The target is a thioesterase from Verrucomicrobiota.

Target sequence: MSLLKNIHAKFTTILQVRPDDIDMNKHVHSSRYLDYVLAARFDQMERCYKMPMQSFLDIGLSWYIKTSHIEFIRPLKINDHFSVTTNIESFYNKGVKIEFEINRKENNKICSKGFMDCSLIDINSGRSITIPDDIKKLYEI

Starting nanobody, numbered sequentially along the chain: QVQLQESGGGLVQAGGSLRLSCAASGSLSSGYLAGWYRQAPGKQREFVAISLGERTRPAGSVKGRFTISRDNAKNTVYLQMNSLEPEDTAVYYCNVIRGGQEYWGQGTQVTVSA

Here is the predicted structure of the unmutated complex.
Amino acid sequence: MSLLKNIHAKFTTILQVRPDDIDMNKHVHSSRYLDYVLAARFDQMERCYKMPMQSFLDIGLSWYIKTSHIEFIRPLKINDHFSVTTNIESFYNKGVKIEFEINRKENNKICSKGFMDCSLIDINSGRSITIPDDIKKLYEI
Amino acid sequence: QVQLQESGGGLVQAGGSLRLSCAASGSLSSGYLAGWYRQAPGKQREFVAISLGERTRPAGSVKGRFTISRDNAKNTVYLQMNSLEPEDTAVYYCNVIRGGQEYWGQGTQVTVSA
């Protein structure tokens, strides 16, 4: 997997912490960070790849998160603006590994990082499928 | 850069058939999403059919009547339209998504007379 040339660009979405994201410690709930990553990835799918989730649904396919890993390095706080940068790290037989990094916009300090492993599912059968080369090539940007 | 040009539209009687072609100026070899959309006067553009690799999906309203296909050697996407109805009257647009870019043709008019 790491032997493939780097053909996957990084894309960035800017978001802002909402008041209802805040826990009793005045920090963003740990559970909200994956929501930020998903929101950013949906934006990037549509804006950067021109392939919103609806395009996959239209041909009977859907992406599901199989696993995720997230590190909490510095807390986000009320009113923070932050960037969510993602890139495809690699494709493997039935999935894709997507890396992400969340940085506070004010000072560019890293707040969180990790990855998601996503599977491509045939909606009619409910089963994961081998990712076709045509789809992999759509993500070579 | 890809440029798309539709052809094959025209006037046809209800029950008839037409085949639309969408010729691309650049190579489409593989790794693209192709689609056909249509827009009738006063209506929003609506989905007709989509193709990615060997997967195709027609809109429910045209299922069984319209078939999207493609010939990568000719850099062409097709829409075979059978059993045409007056409600199919619209401008038909070809759409290709490739390499993070979206391309549209200028459209071809299809008119189905009663």
């Amino acid at each position: 997997m790491s032997l493939l040339k780097n053909i996957h660009a990084k894309f960035t979405t800017i978001l802002q912490v909402r008041p209802d994201d805040i826990d009793m410690n005045k920090h963003v709930h740990s559970s909200r960070y994956l929501d930020y990553v998903l929101a950013a990835r949906f934006d990037q799918m549509e804006r950067c790849y021109k392939m919103p989730m609806q395009s996959f649904l239209d041909i009977g396919l859907s992406w599901y998160i199989k696993t995720s890993h997230i590190e909490f390095i510095r807390p986000l706080k009320i009113n923070d603006h932050f960037s969510v940068t993602t890139n495809i790290e690699s494709f493997y037989n039935k999935g894709v590994k997507i890396e992400f990094e969340i940085n506070r916009k004010e000072n560019n300090k890293i707040c969180s990082k990790g990855f998601m492993d996503c599977s491509l599912i045939d909606i009619n059968s409910g089963r994961s499928i081998t990712i076709p080369d045509d789809i992999k090539k759509l993500y070579e940007i | 850069q890809v440029q798309l040009q539709e052809s094959g539209g025209g006037l046809v009687q209800a029950g008839g058939s037409l085949r639309l072609s969408c010729a691309a100026s650049g190579s489409l070899s593989s790794g693209y999403l192709a689609g056909w959309y249509r827009q009738a006067p006063g209506k929003q553009r609506e989905f007709v059919a989509i193709s990615l690799g060997e997967r195709t999906r027609p809109a429910g309203s045209v299922k069984g009547r319209f078939t999207i296909s493609r010939d990568n050697a000719k850099n062409t996407v097709y829409l075979q339209m059978n059993s045409l109805e007056p409600e199919d009257t619209a401008v038909y647009y070809c759409n290709v998504i490739r390499g993070g870019q979206e391309y549209w043709g200028q459209g071809t008019q299809v008119t189905v007379s009663a």

However plausible they appear, all structures and binding effects described here are computed and have not been measured.

## Variant 1: R57L

With R57L in CDR2, the variant scores about level with the starting design. The arginine hydrogen-bonds to the backbone of target L57 and D58 and lies against D58 and I59, whereas leucine retains only the packing against D58. Those hydrogen bonds therefore seem dispensable. The starting design remains the running best.

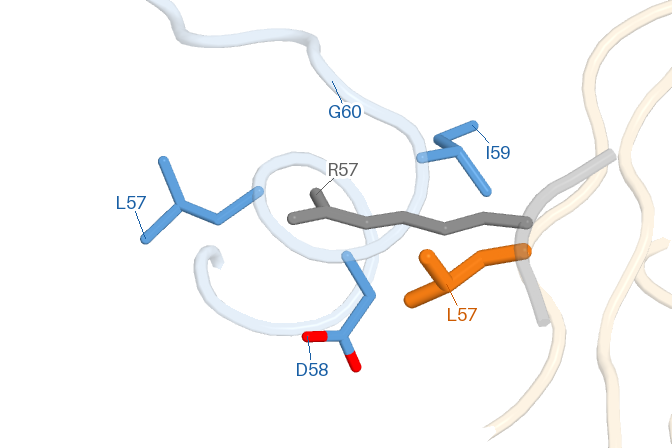
R57L near target L57, D58, I59 and G60, with the old side chain in gray, the new one in orange and target residues in blue. Throughout, dashed lines are the polar contacts of just the one model drawn; the text follows the consensus of the predictions, so the two can differ.

## Variant 2: L52H

The predicted effect of L52H, also in CDR2, is strongly negative. Leucine rests on a hydrophobic patch formed by the helical target residues I59, I135 and L138. With histidine, the binder cannot be placed reliably, probably because a polar ring is poorly suited to these aliphatic neighbors. L52 stays.

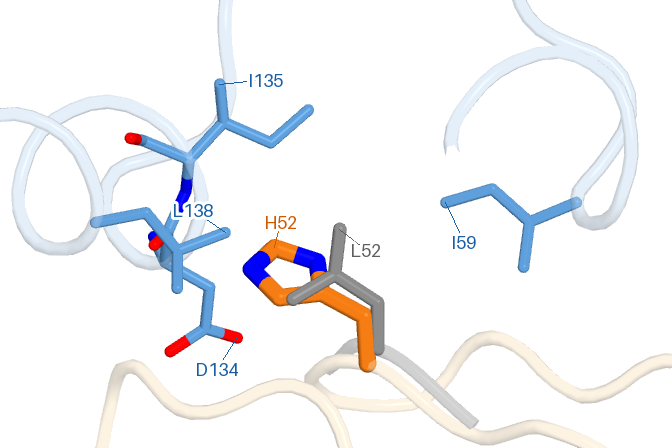
L52H overlaid on the earlier pose, with target I59, D134, I135 and L138.

## Variant 3: G100P

G100P, in CDR3, scores far below the running best. The glycine only grazes target C48, Y49, K50 and I141, yet with proline no dependable binding mode emerges. Proline restricts the backbone and removes its amide hydrogen, which may disturb the shape of the loop. The replacement is dropped.

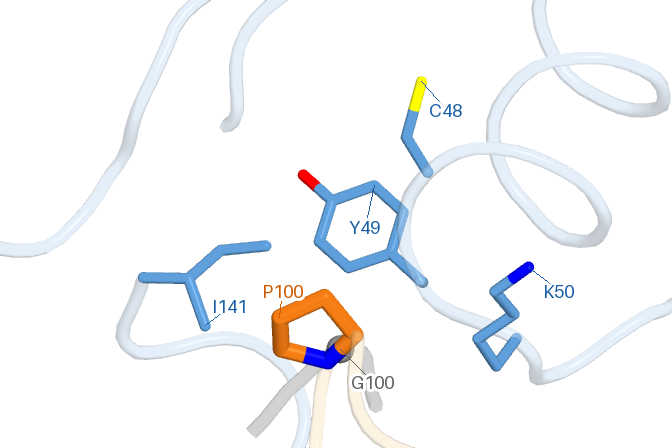
G100P with target C48, Y49, K50 and I141.

## Variant 4: R57N+G100W

For R57N+G100W the predicted effect is positive. In CDR3, where glycine made only glancing contact, tryptophan nestles against target A9, F11, Y49, Y139, E140 and I141 and hydrogen-bonds to the backbone of L138. Its large ring system suits this mostly nonpolar site, and its ring NH offers a hydrogen-bond donor. In CDR2, N57 keeps the packing and backbone hydrogen bond to target D58 but gives up the arginine's contacts with L57 and I59.

Elsewhere, binder G31 loses its backbone hydrogen bond to target D134, and binder L33 and I97 no longer lie against target M51. The tryptophan is a plausible source of the gain, although the two replacements are not separated. Both enter the new running best.

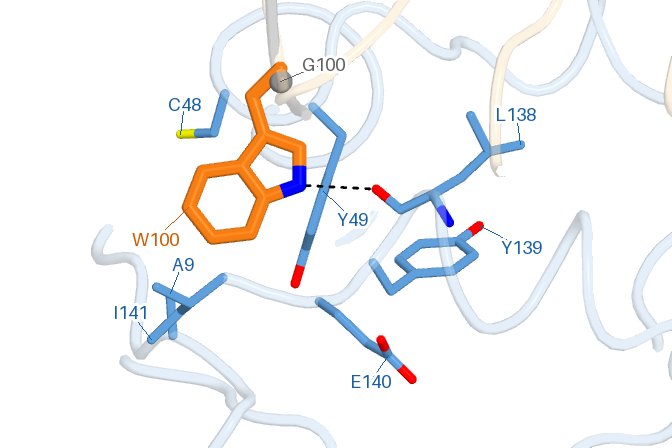
G100W with target A9, C48, Y49, L138, Y139, E140 and I141.

## Variant 5: R55Y+I97V

Combining R55Y in CDR2 with I97V in CDR3 gives a variant that scores far below the running best. R55 forms a salt bridge with target D122, lies against L61 and hydrogen-bonds to the backbone of I59, while I97 contacts target K50. Tyrosine removes the charge and valine shortens the side chain by one carbon. The resulting placement is uncertain, and this comparison cannot divide the blame. Neither replacement is kept.

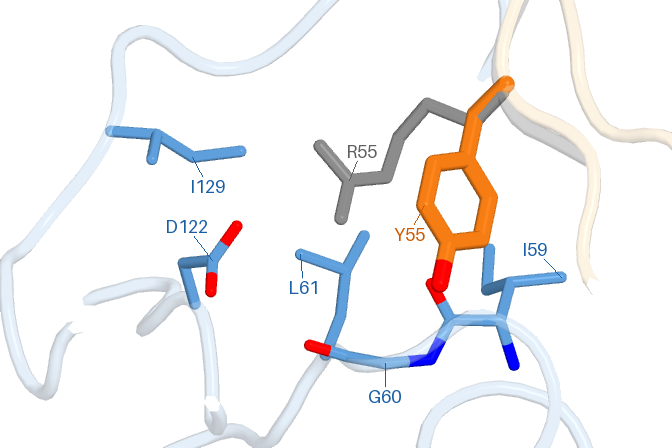
R55Y overlaid on the earlier pose, with target I59, G60, L61, D122 and I129.

## Variant 6: Y32M+N57T

Y32M+N57T has a large negative predicted effect, and the binder adopts a different pose. In CDR1, the faint contact of Y32 with target L138 gives way to an equally faint one between methionine and target I59. T57 loses the asparagine's hold on target D58 and merely brushes K137 and L138. Either replacement could be behind the rearrangement, and both are discarded.

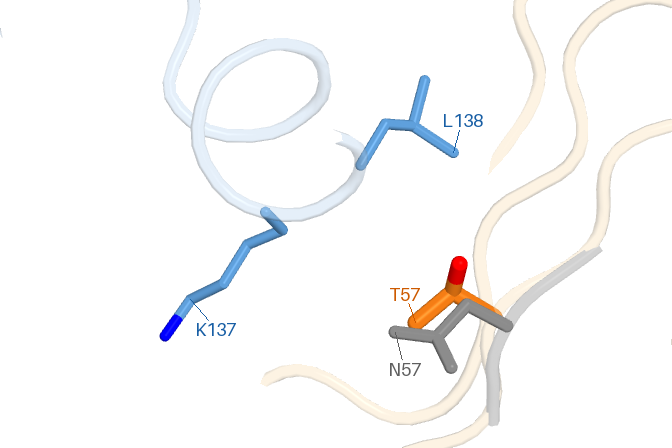
N57T with target K137 and L138, the old binder being overlaid on the new pose.

## Variant 7: L33M+Q101E

The variant carrying L33M in CDR1 and Q101E in CDR3 scores below the running best. Leucine only skims target S55, I59 and L138, whereas methionine makes firmer contact with S55, F56 and L138. Binder N57 also gains contact with target I59. Glutamate, like the glutamine before it, is only marginally in touch with target K50 and forms no salt bridge. The contacts do not explain the decline, and the running best is unchanged.

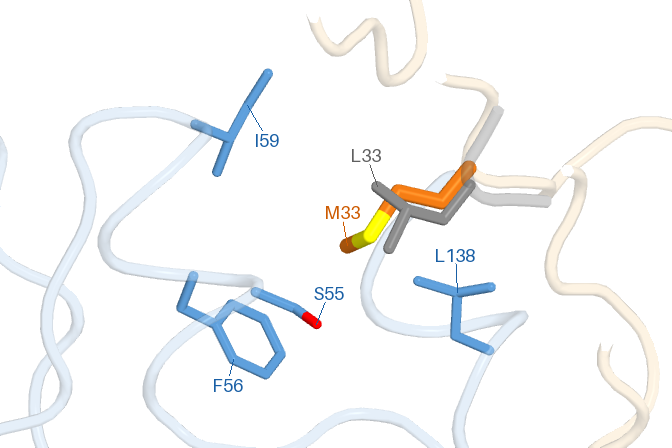
L33M with target S55, F56, I59 and L138.

## Variant 8: Y32W+R55F

With Y32W+R55F, the predicted effect is strongly negative. No reliable complex is modelled. Tryptophan enlarges a CDR1 residue that hardly reaches target L138. Phenylalanine could in principle lie against target L61, but it can reproduce neither the arginine's salt bridge to D122 nor a side-chain hydrogen bond. That loss is a likely contributor, although Y32W may also play a part. The pair is set aside.

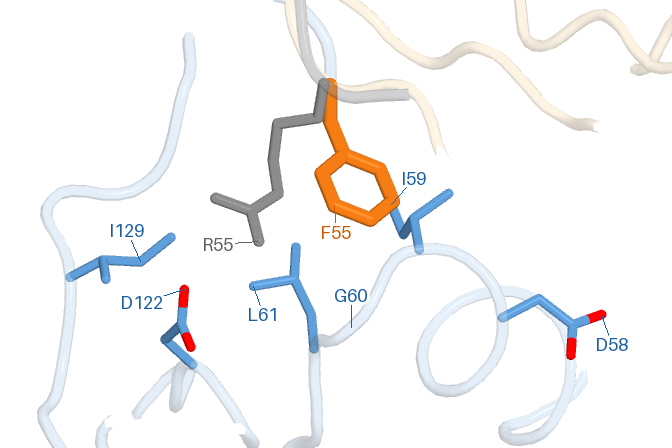
R55F overlaid on the earlier pose, with target D58, I59, G60, L61, D122 and I129.

## Variant 9: R55Y

On its own, R55Y scores far below the running best. The binder again lacks a well-defined position, so this replacement is enough to account for the result of variant 5. A neutral aromatic ring apparently cannot stand in for a long, charged side chain that runs past target L61 to pair with D122. R55 is retained.

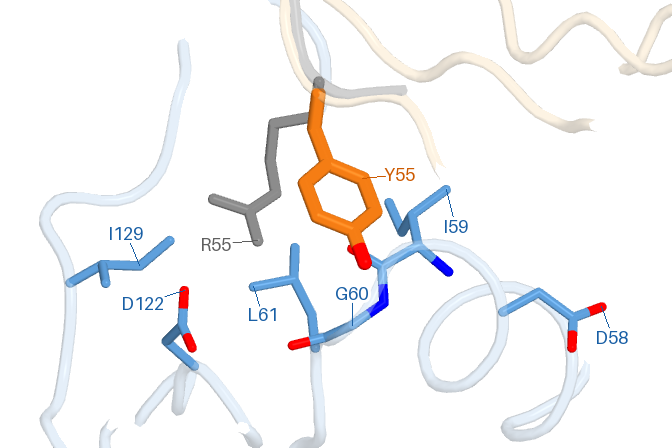
R55Y overlaid on the earlier pose, with target D58, I59, G60, L61, D122 and I129.

## Variant 10: S30T+G31N

Two neighboring CDR1 replacements, S30T+G31N, have a large negative predicted effect. Both original residues lightly touch target D134 and K137, and G31 also approaches L138. With the larger side chains, the model settles on no trustworthy arrangement. There may be little room beside this target helix, or the loop may need glycine's flexibility. Neither replacement is carried forward.

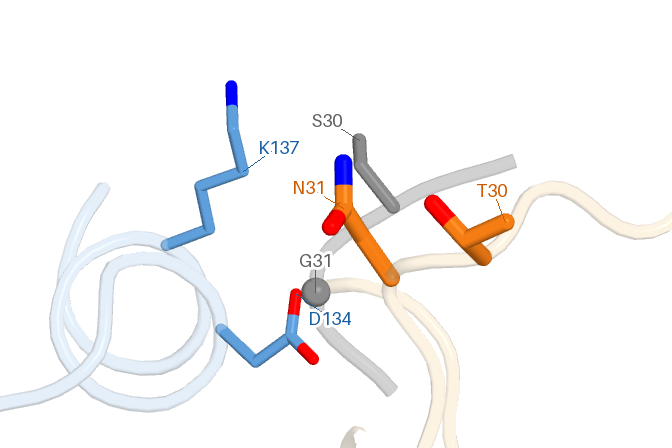
S30T+G31N with target D134 and K137.

## Variant 11: S30F+G53P

S30F in CDR1, joined by G53P in CDR2, scores far below the running best. Both original residues sit at the margin of target D134, with S30 also near K137, and the variant cannot be positioned with confidence. A bulky hydrophobic ring beside charged residues and a stiffened CDR2 backbone are both possible causes. The running best stands.

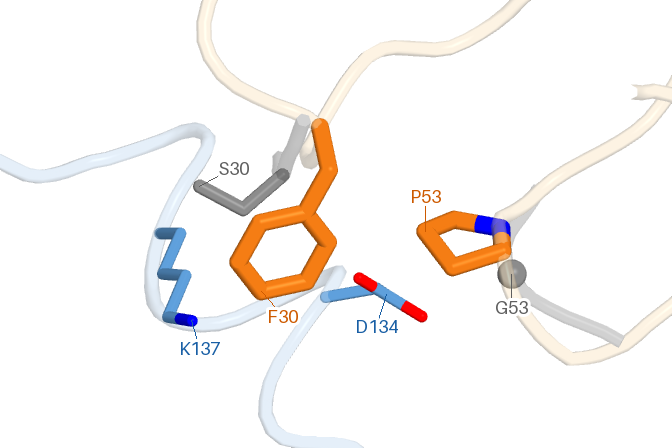
S30F+G53P overlaid on the earlier pose, with target D134 and K137.

## Variant 12: T56S+I97V

The variant with T56S+I97V scores above the running best. Each replacement removes one carbon. In CDR2, T56 has no persistent contact with the target, and serine just reaches target I59. In CDR3, valine preserves the isoleucine's contact with target K50.

The larger changes lie elsewhere. Binder G31 recovers its backbone hydrogen bond to target D134, and binder R55 and N57 now lie against target I59. Binder L52 loses contact with I59, and N57 loses its packing against target D58. The smaller side chains may let the loops settle more favorably, but neither can be credited alone. Both join the running best.

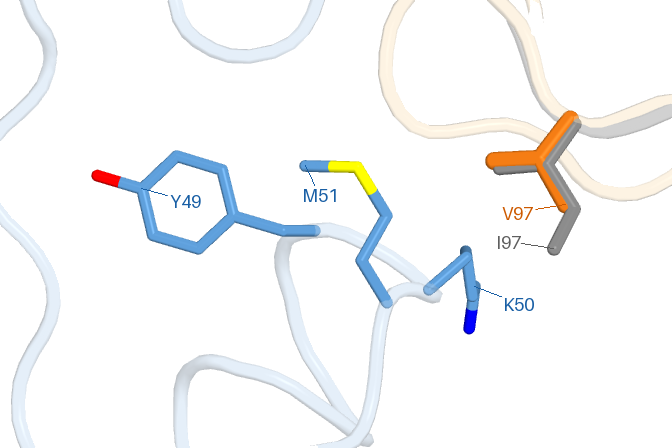
I97V with target Y49, K50 and M51.

## Variant 13: L33K

The predicted effect of L33K is positive. The CDR1 leucine has only slight contact with target S55 and L138, while lysine lies against target M51, which binder V97 now reaches as well. No salt bridge appears, so the benefit may come from lysine's long aliphatic stem meeting the methionine. Length alone may not suffice, since M33 in variant 7 engaged other residues and, alongside Q101E, brought no gain. L33K is carried into the running best.

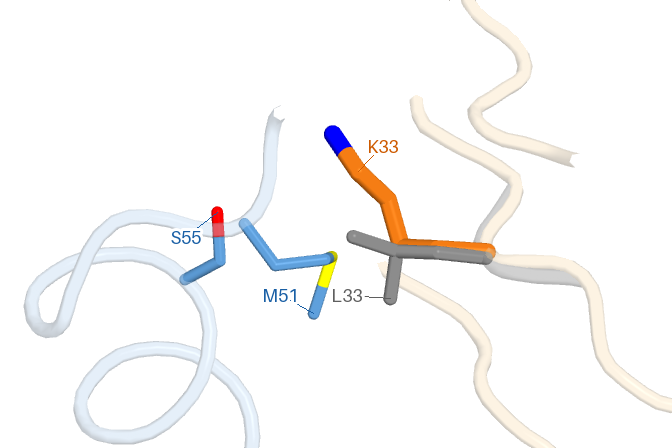
L33K with target M51 and S55.

## Variant 14: R55P

R55P scores far below the running best. Arginine's salt bridge to target D122 and its packing against I59 and L61 disappear, and proline makes no lasting contact. The pose shifts: binder S30 hydrogen-bonds to target D134, binder K33 hydrogen-bonds to the backbone of target K50, and binder L52 meets target F56. Meanwhile, binder G31, K33 and N57 lose their respective links to target D134, M51 and the D58 backbone. The arginine thus appears to hold the wider interface in register, and it stays.

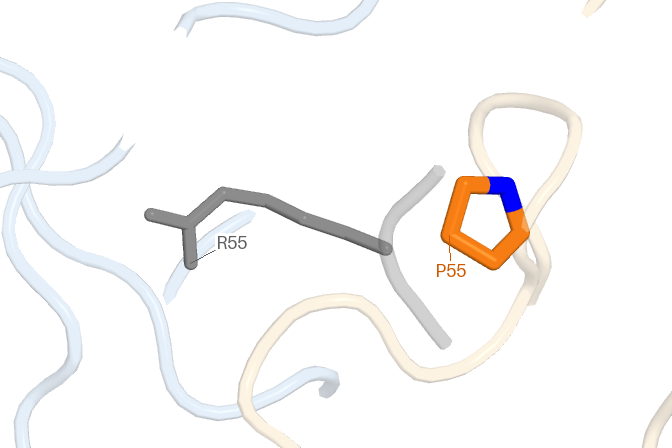
R55P, with the old binder overlaid on the new pose and no target residue near enough to be drawn.

## Variant 15: R55E

For R55E, too, the predicted effect is strongly negative. No convincing pose is found. Glutamate is shorter than the arginine that spans target I59 and L61, and in the earlier pose it would bring a negative charge toward D122. Repulsion may therefore compound the loss of the salt bridge. The replacement is rejected.

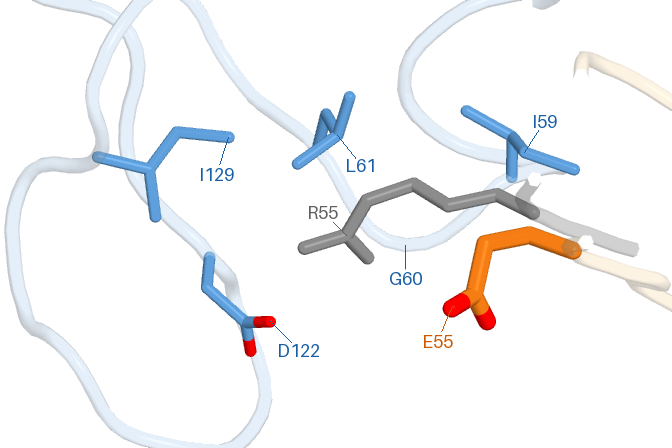
R55E overlaid on the earlier pose, with target I59, G60, L61, D122 and I129.

## Variant 16: G53F

G53F scores below the running best. Whereas the CDR2 glycine scarcely meets target D134, phenylalanine contacts I59, L61, P132, D134 and I135. Binder S30 and K33 also gain hydrogen bonds to target D134 and S55, respectively. However, binder L52 leaves target I135 and L138 for F56, and binder G31 loses its backbone hydrogen bond to D134. The ring seems to win its contacts by displacing more useful ones, so G53 is kept.

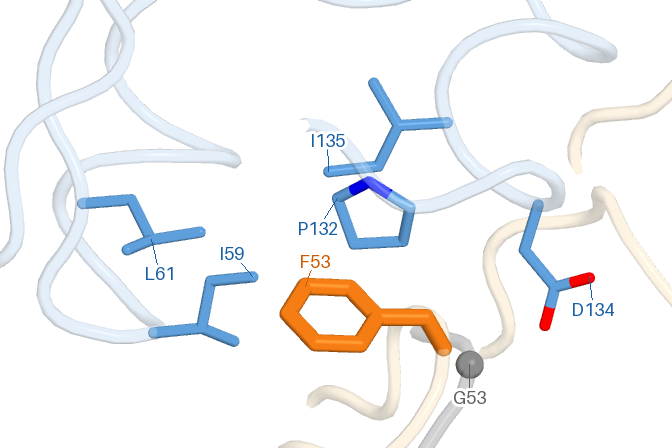
G53F with target I59, L61, P132, D134 and I135.

## Variant 17: L52G+R55K

Together, L52G+R55K have a large negative predicted effect, leaving the binder without a credible placement. Glycine removes the side chain that covers target I135 and L138. Lysine preserves the positive charge, but it is shorter than arginine and may pair less well with target D122. Because the replacements come together, whether lysine alone would serve remains open. The running best does not change.

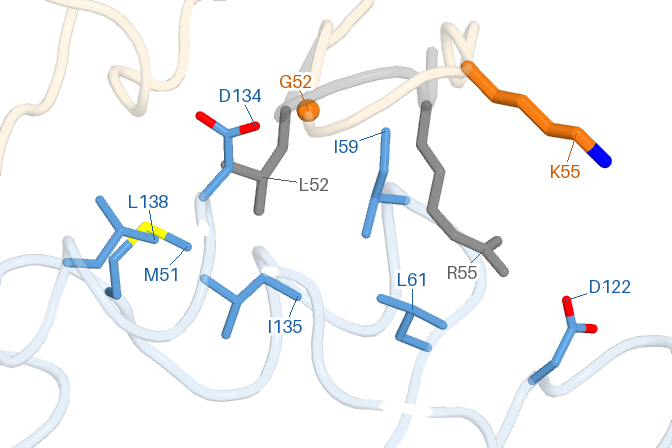
L52G+R55K overlaid on the earlier pose, with target M51, I59, L61, D122, D134, I135 and L138.

## The resulting design

The overall best is variant 13, which carries L33K+T56S+R57N+I97V+G100W. It scores far above the starting design, and its interface is predicted with confidence.

Final sequence: QVQLQESGGGLVQAGGSLRLSCAASGSLSSGYKAGWYRQAPGKQREFVAISLGERSNPAGSVKGRFTISRDNAKNTVYLQMNSLEPEDTAVYYCNVVRGWQEYWGQGTQVTVSA

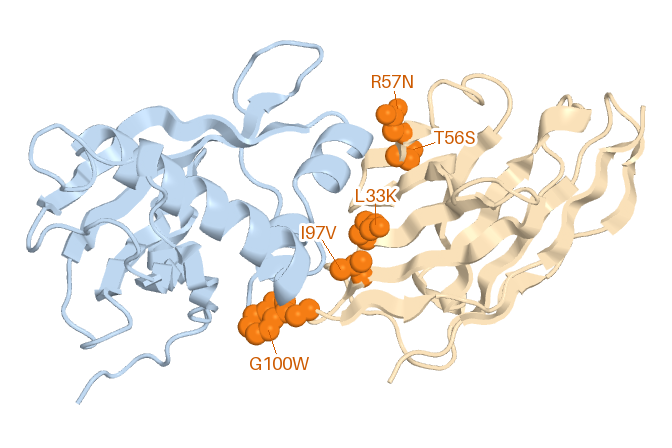
The whole final complex, with the target in pale blue, the binder in pale orange and side chains that differ from the start as orange spheres.

## What the predictions favor

In CDR2, the predictions favor arginine at binder position 55, paired with target D122 and lying along I59 and L61, and an aliphatic leucine at 52 over target I135 and L138. In CDR3, they favor a design with tryptophan at 100, filling the site lined by target A9, F11, Y49 and Y139 to I141 and hydrogen-bonding to the L138 backbone.

Around these anchors, binder K33 and V97 cover target M51, and V97 and E102 lie against target K50. Binder I50, framework F47 and N57 engage the target helix bearing D58 and I59, with some latitude at position 57. The small CDR1 residues S30 and G31 hydrogen-bond to target K137 and D134, respectively.

The predictions disfavor tyrosine, proline or glutamate at binder position 55, histidine at 52, proline at 100 and phenylalanine at 53. Enlarging residues 30 and 31 also looks unpromising, although that evidence comes only from paired replacements. Added contacts appear most useful when they leave the existing anchors in place.